# Designing an antibody Fv against a heavy-metal-associated domain

How does an antibody grip a surface where charged and polar side chains mingle with scattered hydrophobic ones, and helices give way to glycine-rich loops? Burying carbon is favorable, but each polar group pulled out of water needs a new partner. That is the problem posed by this site on the heavy-metal-associated domain-containing protein of Oecophyllibacter saccharovorans.

Target sequence: MTQQPTLIFPVTGMVCDHCVASLTKALEQVPDVTQVHVTLKPEEAQVTFNPARTTPDALAKTVTAAIIDTGFGTPGPRN

Starting Fv: VH: EVQLVESGGGLVQPGGSLRLSCAASGFTFSGYLIHWVRQAPGKGLEWVGLIYPEVDPPIYDPKFQDRATISADNSKNTAYLQMNSLRAEDTAVYYCARGLHKYIDYWGQGTLVTVSS VL: DIQMTQSPSSLSASVGDRVTITCRASRDIVDEFNWYQQKPGKAPKVLIYYADSLEEGVPSRFSGSGSGTDYTLTISSLQPEDFATYYCLQLYRSPKTFGQGTKVEIK

Predicted complex (target, then binder):
């Protein structure tokens, strides 16, 4: 089985308990995202995606916009 | 003390352009969202868009997207709203406001834009 | 776009009255929702965030309730300084949208 790739987005502004759930729900709705793991320590979002349907660059733009729309900050994916 | 101060409003002819400024103080500018909201005389509040300073790209209400540009200059702690192709219905008080996630707390006093021949 | 339908558009009330203002969202907004007060010539001021959390410094006579699509602002005993226009705002998805406002006037 081929392991799907993951992008890691540093996130800022998650100061509340329901922030993780809110961001998780928002990122799960992004097309071609297959798994989402949002944490406070470290403060980041890990996004797993289907490489047959999108590219890392295209996904990074969409996920960055979704993080900002949820009301948090991100410099984009790490690396 | 958190402050937001809008400027750059005034009288503009139809078809003209205007750049509004939102000068921020009393907080770490790059750590917050800046929203732009307008209010036509005697009317309700209308959201224009937002920016997270230092991070791409701004988000707009689609009705403004092809004639509005939101930007920020972190060295000046200032956000900007550029509006082009102005019409009479763009006459409004324009506010900037500070946000973090699902919360907009501090608003500037607003700057009046009047579009008339 | 998520539409916010606010009602009533205006009301007249006396000091001491209980006032209730409602907002209905066109879809579930998951409590990502604020209430604002605006007095003439002034910028809006946040009263309630996350549907039911009271902003620091706002009097306890203000309260928020509701979930999903239906949200309510209640003023338990109206004071002279509460005569203003009230707006709801959804922040769940862009474009962020306000209700059309409720003007609370002196009877």
């Amino acid at each position: 089985m081929t392991q799907q790739p993951t992008l890691i987005f540093p996130v800022t502004g998650m100061v509340c308990d329901h922030c993780v759930a809110s961001l998780t729900k928002a990122l799960e709705q992004v097309p071609d995202v297959t798994q989402v793991h949002v944490t406070l320590k470290p403060e980041e979002a890990q996004v797993t995606f289907n490489p047959a349907r999108t590219t890392p660059d295209a996904l990074a733009k969409t996920v960055t916009a979704a993080i900002i729309d949820t009301g948090f900050g991100t410099p984009g994916p790490r690396n | 003390e958190v402050q937001l101060v809008e400027s750059g409003g005034g009288l503009v002819q139809p078809g003209g352009s205007l750049r509004l400024s939102c000068a921020a103080s009393g907080f770490t500018f790059s750590g917050y969202l800046i929203h732009w909201v307008r209010q036509a005389p005697g009317k309700g509040l209308e959201w224009v868009g937002l920016i997270y300073p230092e991070v791409d790209p701004p988000i707009y209400d689609p009705k403004f997207q092809d004639r509005a540009t939101i930007s920020a200059d972190n060295s000046k702690n200032t956000a900007y709203l550029q509006m082009n192709s102005l019409r009479a219905e763009d006459t409004a008080v324009y506010y900037c406001a500070r946000g973090l996630h699902k919360y907009i707390d501090y608003w500037g006093q607003g700057t009046l834009v009047t579009v008339s021949s | 776009d998520i539409q916010m339908t606010q009602s009533p558009s205006s009301l007249s009330a006396s000091v001491g009255d209980r006032v209730t203002i409602t907002c209905r969202a066109s879809r579930d907004i998951v409590d990502e929702f604020n209430w604002y007060q605006q007095k003439p010539g002034k910028a809006p001021k946040v009263l309630i965030y996350y549907a039911d959390s009271l902003e620091e410094g706002v009097p306890s006579r203000f309260s928020g309730s509701g979930s999903g699509t239906d949200y309510t602002l209640t003023i338990s005993s109206l004071q002279p300084e509460d005569f203003a226009t009230y707006y709801c705002l959804q922040l769940y998805r862009s474009p962020k949208t306000f209700g059309q406002g409720t003007k609370v006037e002196i009877k």

Nothing here is measured at the bench; every structure and every effect on binding is a model's prediction. HC and LC mark the antibody's heavy and light chains, each numbered sequentially. Every step starts from the best design so far and is judged against it.

Step 1. Is LC L91Y + K96S worth synthesizing if we want tighter binding? Prediction: No, it probably binds worse. In CDR-L3, a leucine becomes a larger aromatic and a positive lysine becomes a small, neutral serine. Neither the starting design nor the variant settles into a reliable pose, so contacts cannot tell us why.

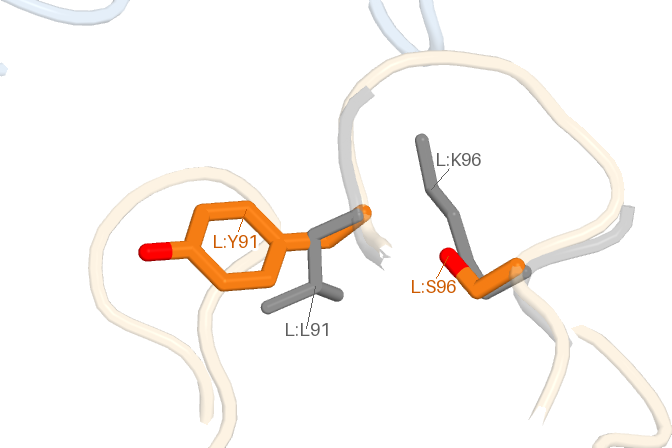
LC L91Y + K96S, with the old binder laid onto the new pose, old side chains gray and new ones orange; target residues, blue in other close-ups, are too distant to draw. Here and below, any dashes link polar atoms that lie close in one sampled model; a bond that most other predictions lack is treated as absent in the text.

Step 2. Does LC Y92G damage binding to the target? Prediction: It does; modelled binding suffers. Glycine removes an aromatic ring from CDR-L3 and loosens the backbone. Either could be costly, though the binding geometry is too uncertain to say.

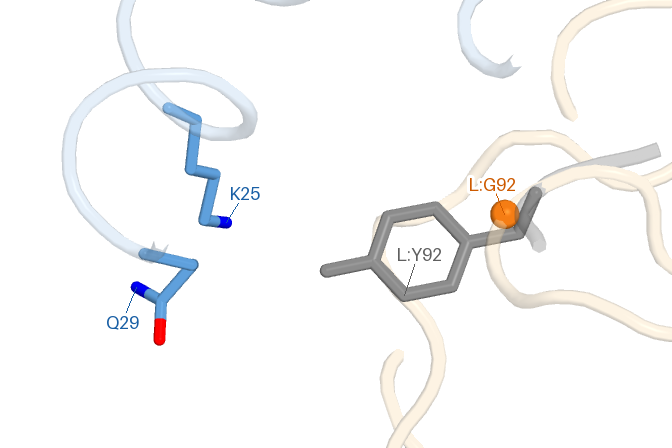
LC Y92G with target Lys25 and Gln29.

Step 3. A quick check on HC Y52H: gain, loss, or wash? Prediction: Loss. Histidine keeps a ring in CDR-H2, but a smaller, more polar one. The position may prefer tyrosine's broader surface, although we have no dependable contacts to confirm it.

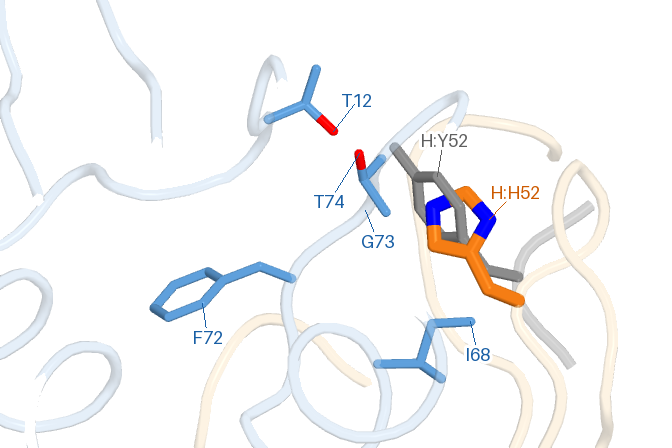
HC Y52H with target Thr12, Ile68, Phe72, Gly73 and Thr74.

Step 4. Does LC Y92L reduce how well the antibody holds on? Prediction: Yes, the expected hold is reduced. Leucine offers hydrophobic bulk that glycine lacks, yet also falls short of tyrosine. With the pose unresolved, we can only infer that the ring or its hydroxyl matters.

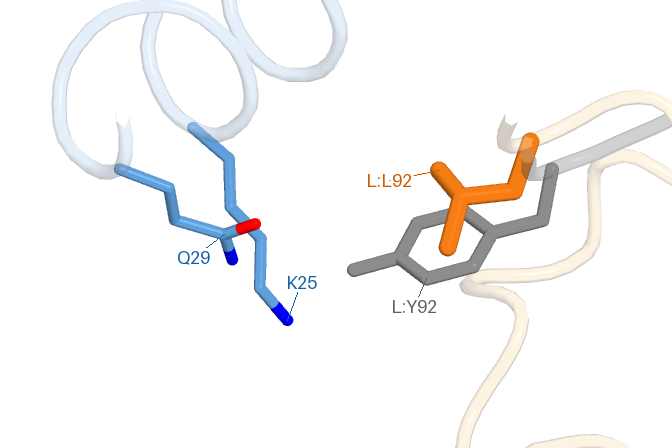
LC Y92L beside target Lys25 and Gln29.

Step 5. Does HC Y52L + LC L91G lose or gain affinity? Prediction: It loses computed affinity. CDR-H2 gives up an aromatic ring and CDR-L3 an entire side chain. The mutations arrive together and without a trustworthy pose, so we cannot divide the blame.

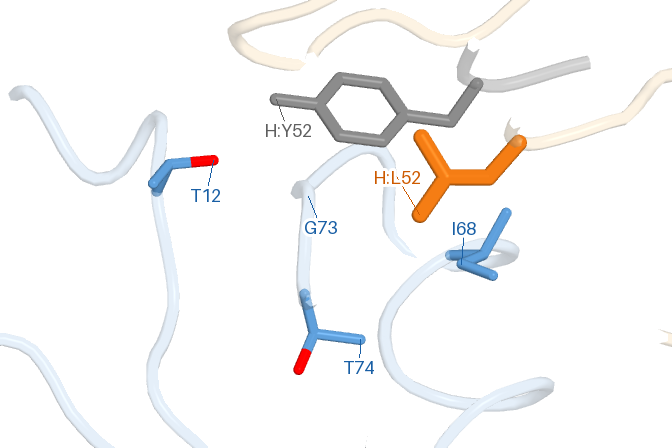
HC Y52L with target Thr12, Ile68, Gly73 and Thr74.

Step 6. Would HC Y52D + V55L be worth making for a tighter grip? Prediction: No, it is likely to bind worse. CDR-H2 gains a negative charge and a slightly larger aliphatic group, but its placement remains uncertain. Every variant lacking HC Tyr52 has fared worse, though only the histidine tests that position alone.

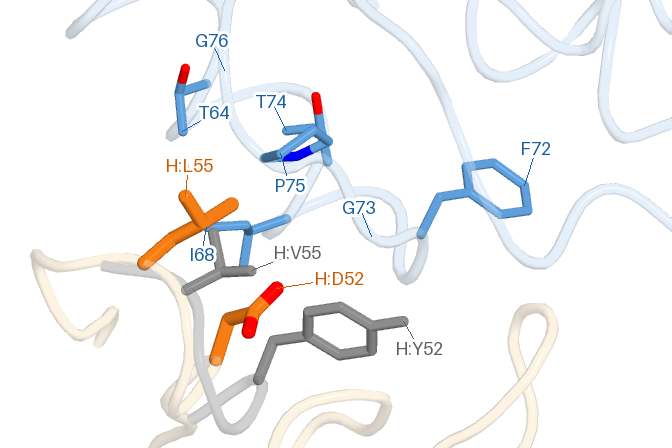
HC Y52D + V55L with target residues including Thr64, Ile68, Thr74 and Pro75.

Step 7. Does HC L33F + LC R93L harm binding? Prediction: It does; binding is expected to weaken. CDR-H1 takes on a bulkier ring while CDR-L3 loses a charged hydrogen-bond donor. No reliable structure shows which matters.

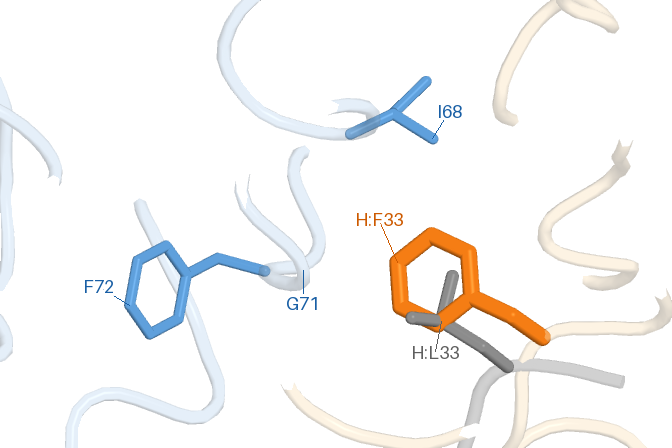
HC L33F with target Ile68, Gly71 and Phe72.

Step 8. What about LC Y50V: gain, loss, or wash? Prediction: Loss. Valine shortens this CDR-L2 side chain and removes its hydroxyl, perhaps sacrificing reach, but the pose is again unsettled. The starting Fv remains the best design so far.

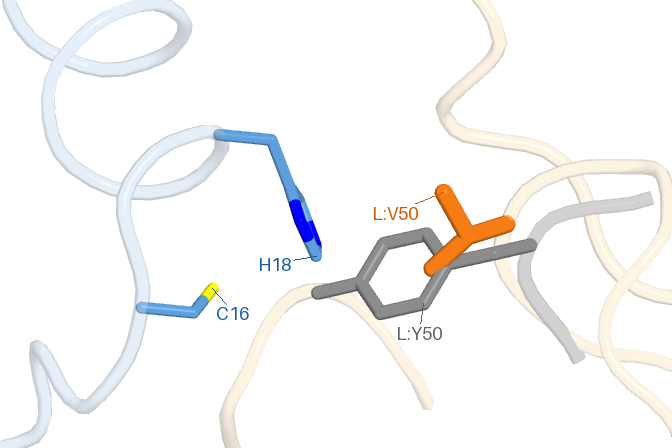
LC Y50V with target Cys16 and His18.

Step 9. Does LC V30W loosen the antibody's hold? Prediction: No, the modelled hold becomes far firmer. The complex now has a well-defined pose, with LC Trp30 of CDR-L1 lying against target Lys25. A broad indole suits lysine's long hydrocarbon stem and positive tip, so it plausibly supplies an anchor that valine cannot. We carry this mutation forward.

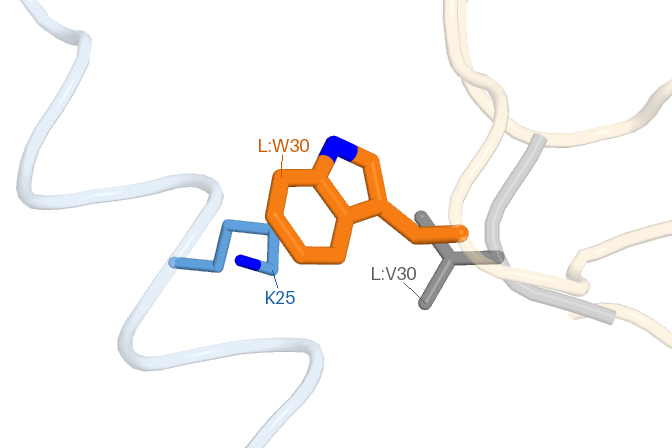
LC V30W with target Lys25.

Step 10. Does affinity rise or fall with HC H101M + LC L91H? Prediction: Computed affinity falls. HC His101 in CDR-H3 rests against target Cys19 and Phe72 and hydrogen-bonds to the backbone of target Thr70, while its own backbone bonds to that of target Gly71. Methionine instead meets target Gly13 and Val15, without those bonds. LC Leu91 only grazes target Asp69, and histidine there finds no lasting partner. New packing appears elsewhere, but HC Tyr52 loses its bond to target Thr12. The lost hydrogen bonds may outweigh that packing, though neither mutation is isolated.

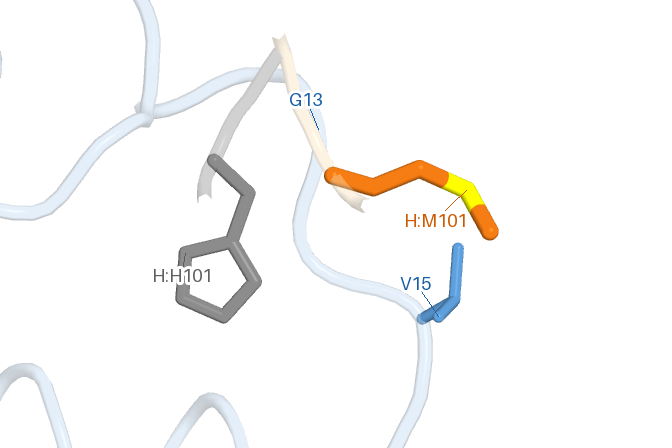
HC H101M with target Gly13 and Val15, the old binder laid onto the new pose.

Step 11. Should we synthesize LC R93K for tighter binding? Prediction: No, it probably binds worse. Lysine preserves the positive charge in CDR-L3 and the hydrogen bond to target Gln29, but loses arginine's contact with target Ala26. Arginine's length and flat end seem to contribute something beyond charge.

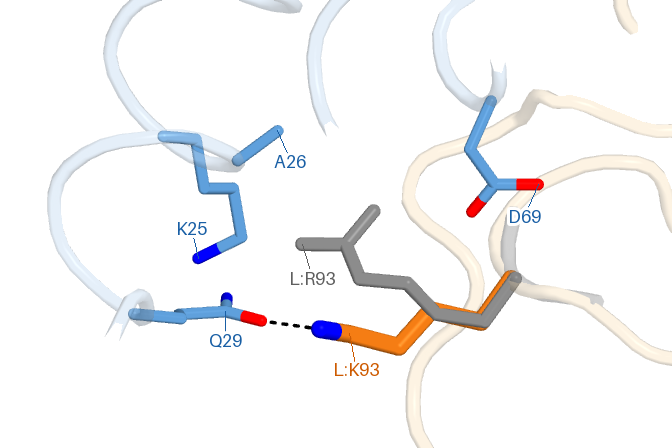
LC R93K with target Lys25, Ala26, Gln29 and Asp69.

Step 12. Does LC E32D damage binding? Prediction: It does; modelled binding suffers greatly. LC Glu32 in CDR-L1 hydrogen-bonds to target Ser22, whereas aspartate, one methylene shorter, keeps no stable contact. LC Tyr92 also leaves target Lys25, HC His101 loses its bond to the backbone of target Thr70, and CDR-H2 contacts shift. Since the charge is unchanged, reach is the likely issue.

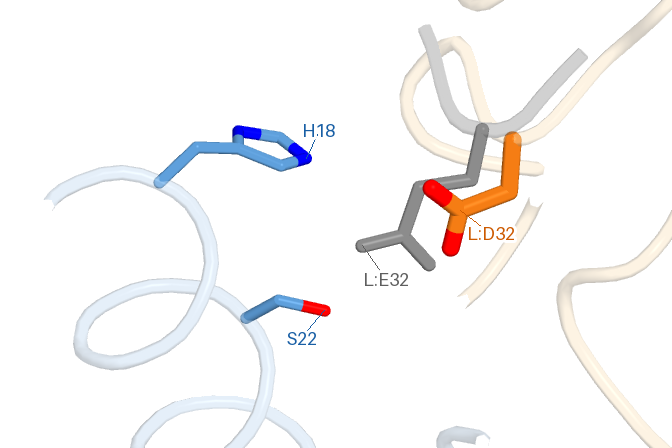
LC E32D with target His18 and Ser22.

Step 13. Is HC P57I a gain, a loss, or a wash? Prediction: Gain. The CDR-H2 proline makes no persistent contact, while isoleucine nestles against target Thr64 and Ile68, a helical patch that should suit a branched hydrocarbon. Its neighbors adjust: HC Val55 moves from target Ile68 to Pro75, HC Glu54 joins it there, and HC Tyr52 trades its bond to target Thr12 for packing against Thr74. HC His101 leaves target Cys19. The added packing apparently outweighs the losses, and we keep the mutation.

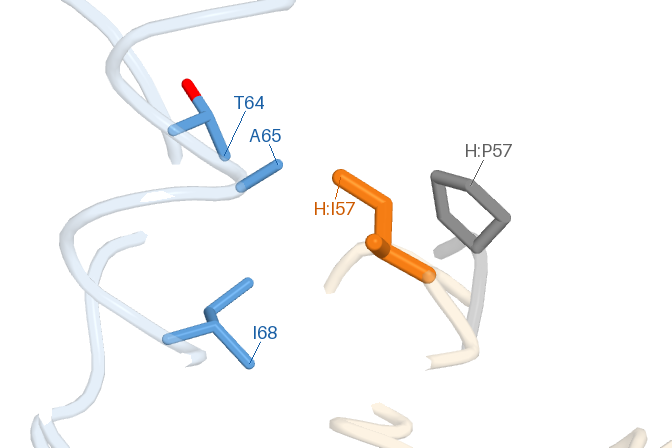
HC P57I with target Thr64, Ala65 and Ile68.

Step 14. Does HC L33W + I57M reduce the hold on the target? Prediction: Yes, the expected hold is much reduced. HC Leu33 touches target Gly71; tryptophan adds target Ile68 and Phe72, and a hydrogen bond to the Ile68 backbone. HC Met57 retains isoleucine's partners and adds target Ala65. Yet HC Tyr52 and HC Glu54 part from target Thr74 and Pro75, respectively. The contacts do not readily explain so large a loss. Crowding by tryptophan or methionine's flexibility could contribute, and touching more residues need not mean fitting better.

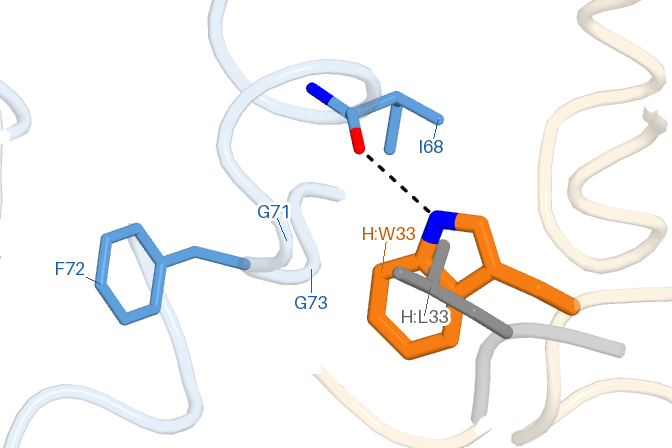
HC L33W with target Ile68, Gly71, Phe72 and Gly73.

Step 15. Does HC G99Y + Y103R lose or gain affinity? Prediction: It gains computed affinity. In CDR-H3, HC Gly99 has no steady partner, but tyrosine lies against target Gly71, where the lack of a side chain lets a ring approach the backbone. Neither residue at HC position 103 engages the target consistently. Elsewhere, HC Leu33 reaches target Ile68, HC His101 meets target Val15, and LC Tyr50 meets target His18. In exchange, HC His101 loses its backbone bond to target Gly71, and HC Lys102 releases target Thr70. Tyrosine is the tempting explanation, but neither mutation is tested alone, and both go forward.

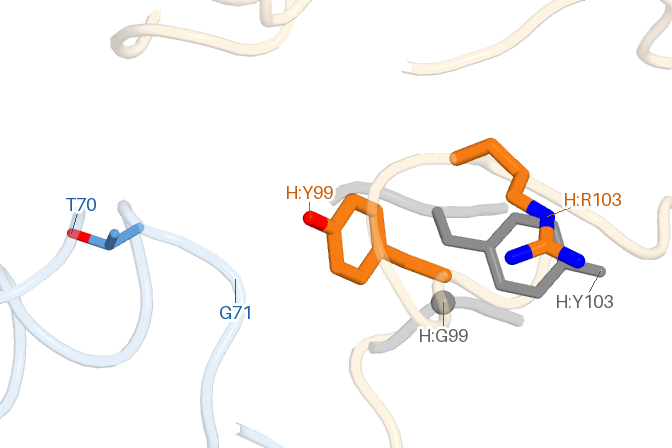
HC G99Y + Y103R with target Thr70 and Gly71.

Step 16. Is HC I104F worth making if we want tighter binding? Prediction: No, it probably binds worse. Neither side chain at this CDR-H3 position stays in contact with the target. HC Lys102 regains its bond to the backbone of target Thr70, but LC Arg93 slips off target Ala26 and the LC Ser94 backbone loses its bond to target Asp69. The larger ring may act indirectly by shifting the loops.

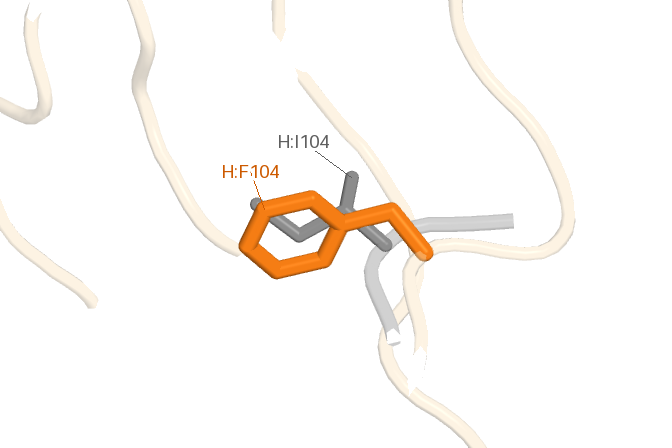
HC I104F, with no target residue near enough to draw.

Step 17. Does HC L33V harm binding? Prediction: It does; modelled binding drops sharply. Leucine in CDR-H1 spans target Ile68 and Gly71, whereas valine merely brushes Ile68, and HC Tyr52 also loses target Thr74. Valine appears too short. The phenylalanine and tryptophan variants also fare worse, suggesting a narrow size preference, although each carries a second mutation.

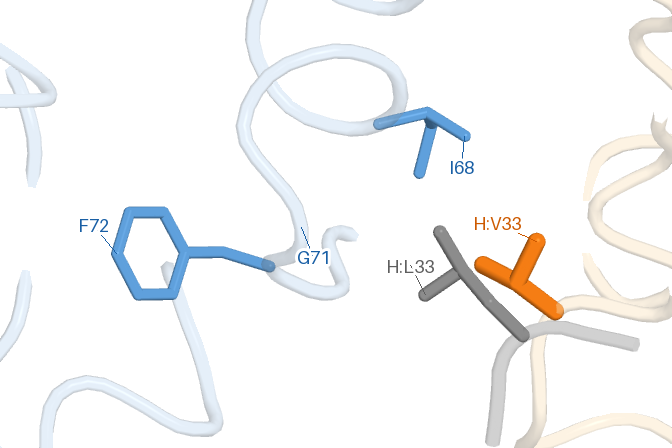
HC L33V with target Ile68, Gly71 and Phe72.

The best design overall combines LC V30W with HC P57I + G99Y + Y103R. It has a confidently modelled interface and is predicted to bind far better than the starting Fv.

Final Fv: VH: EVQLVESGGGLVQPGGSLRLSCAASGFTFSGYLIHWVRQAPGKGLEWVGLIYPEVDIPIYDPKFQDRATISADNSKNTAYLQMNSLRAEDTAVYYCARYLHKRIDYWGQGTLVTVSS VL: DIQMTQSPSSLSASVGDRVTITCRASRDIWDEFNWYQQKPGKAPKVLIYYADSLEEGVPSRFSGSGSGTDYTLTISSLQPEDFATYYCLQLYRSPKTFGQGTKVEIK

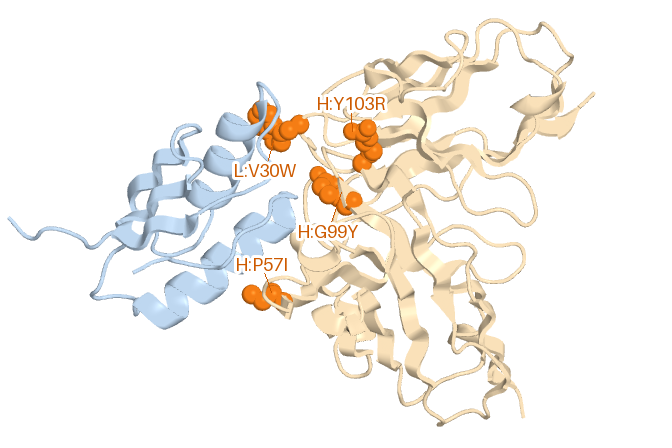
The whole final complex, with the target pale blue, the antibody pale orange and side chains that differ from the start as orange spheres.

So what does this target want from a binder? On the light chain, the predictions favor a broad aromatic, LC Trp30, against target Lys25, and polar side chains with enough reach: LC Glu32 for target Ser22, and LC Arg93 for target Ala26 and Gln29. They also favor keeping LC Tyr50 and LC Tyr92, which end up against target His18 and Lys25, respectively. Target Asp69 receives hydrogen bonds from LC Ser94 and a salt bridge from LC Lys96, though neither contribution is tested alone.

On the heavy chain, they favor medium-sized aliphatic groups, HC Leu33 and HC Ile57, around target Ile68, with HC Tyr52 spanning target Ile68, Gly73 and Thr74. HC Tyr99 over target Gly71 is favored in company with HC Arg103.

The predictions argue against shortening side chains that already reach a partner, replacing the contacting tyrosines, or adding bulk at HC position 104 and possibly HC position 33. At this site, even a swap that preserves charge or hydrophobicity can cost a great deal of predicted affinity.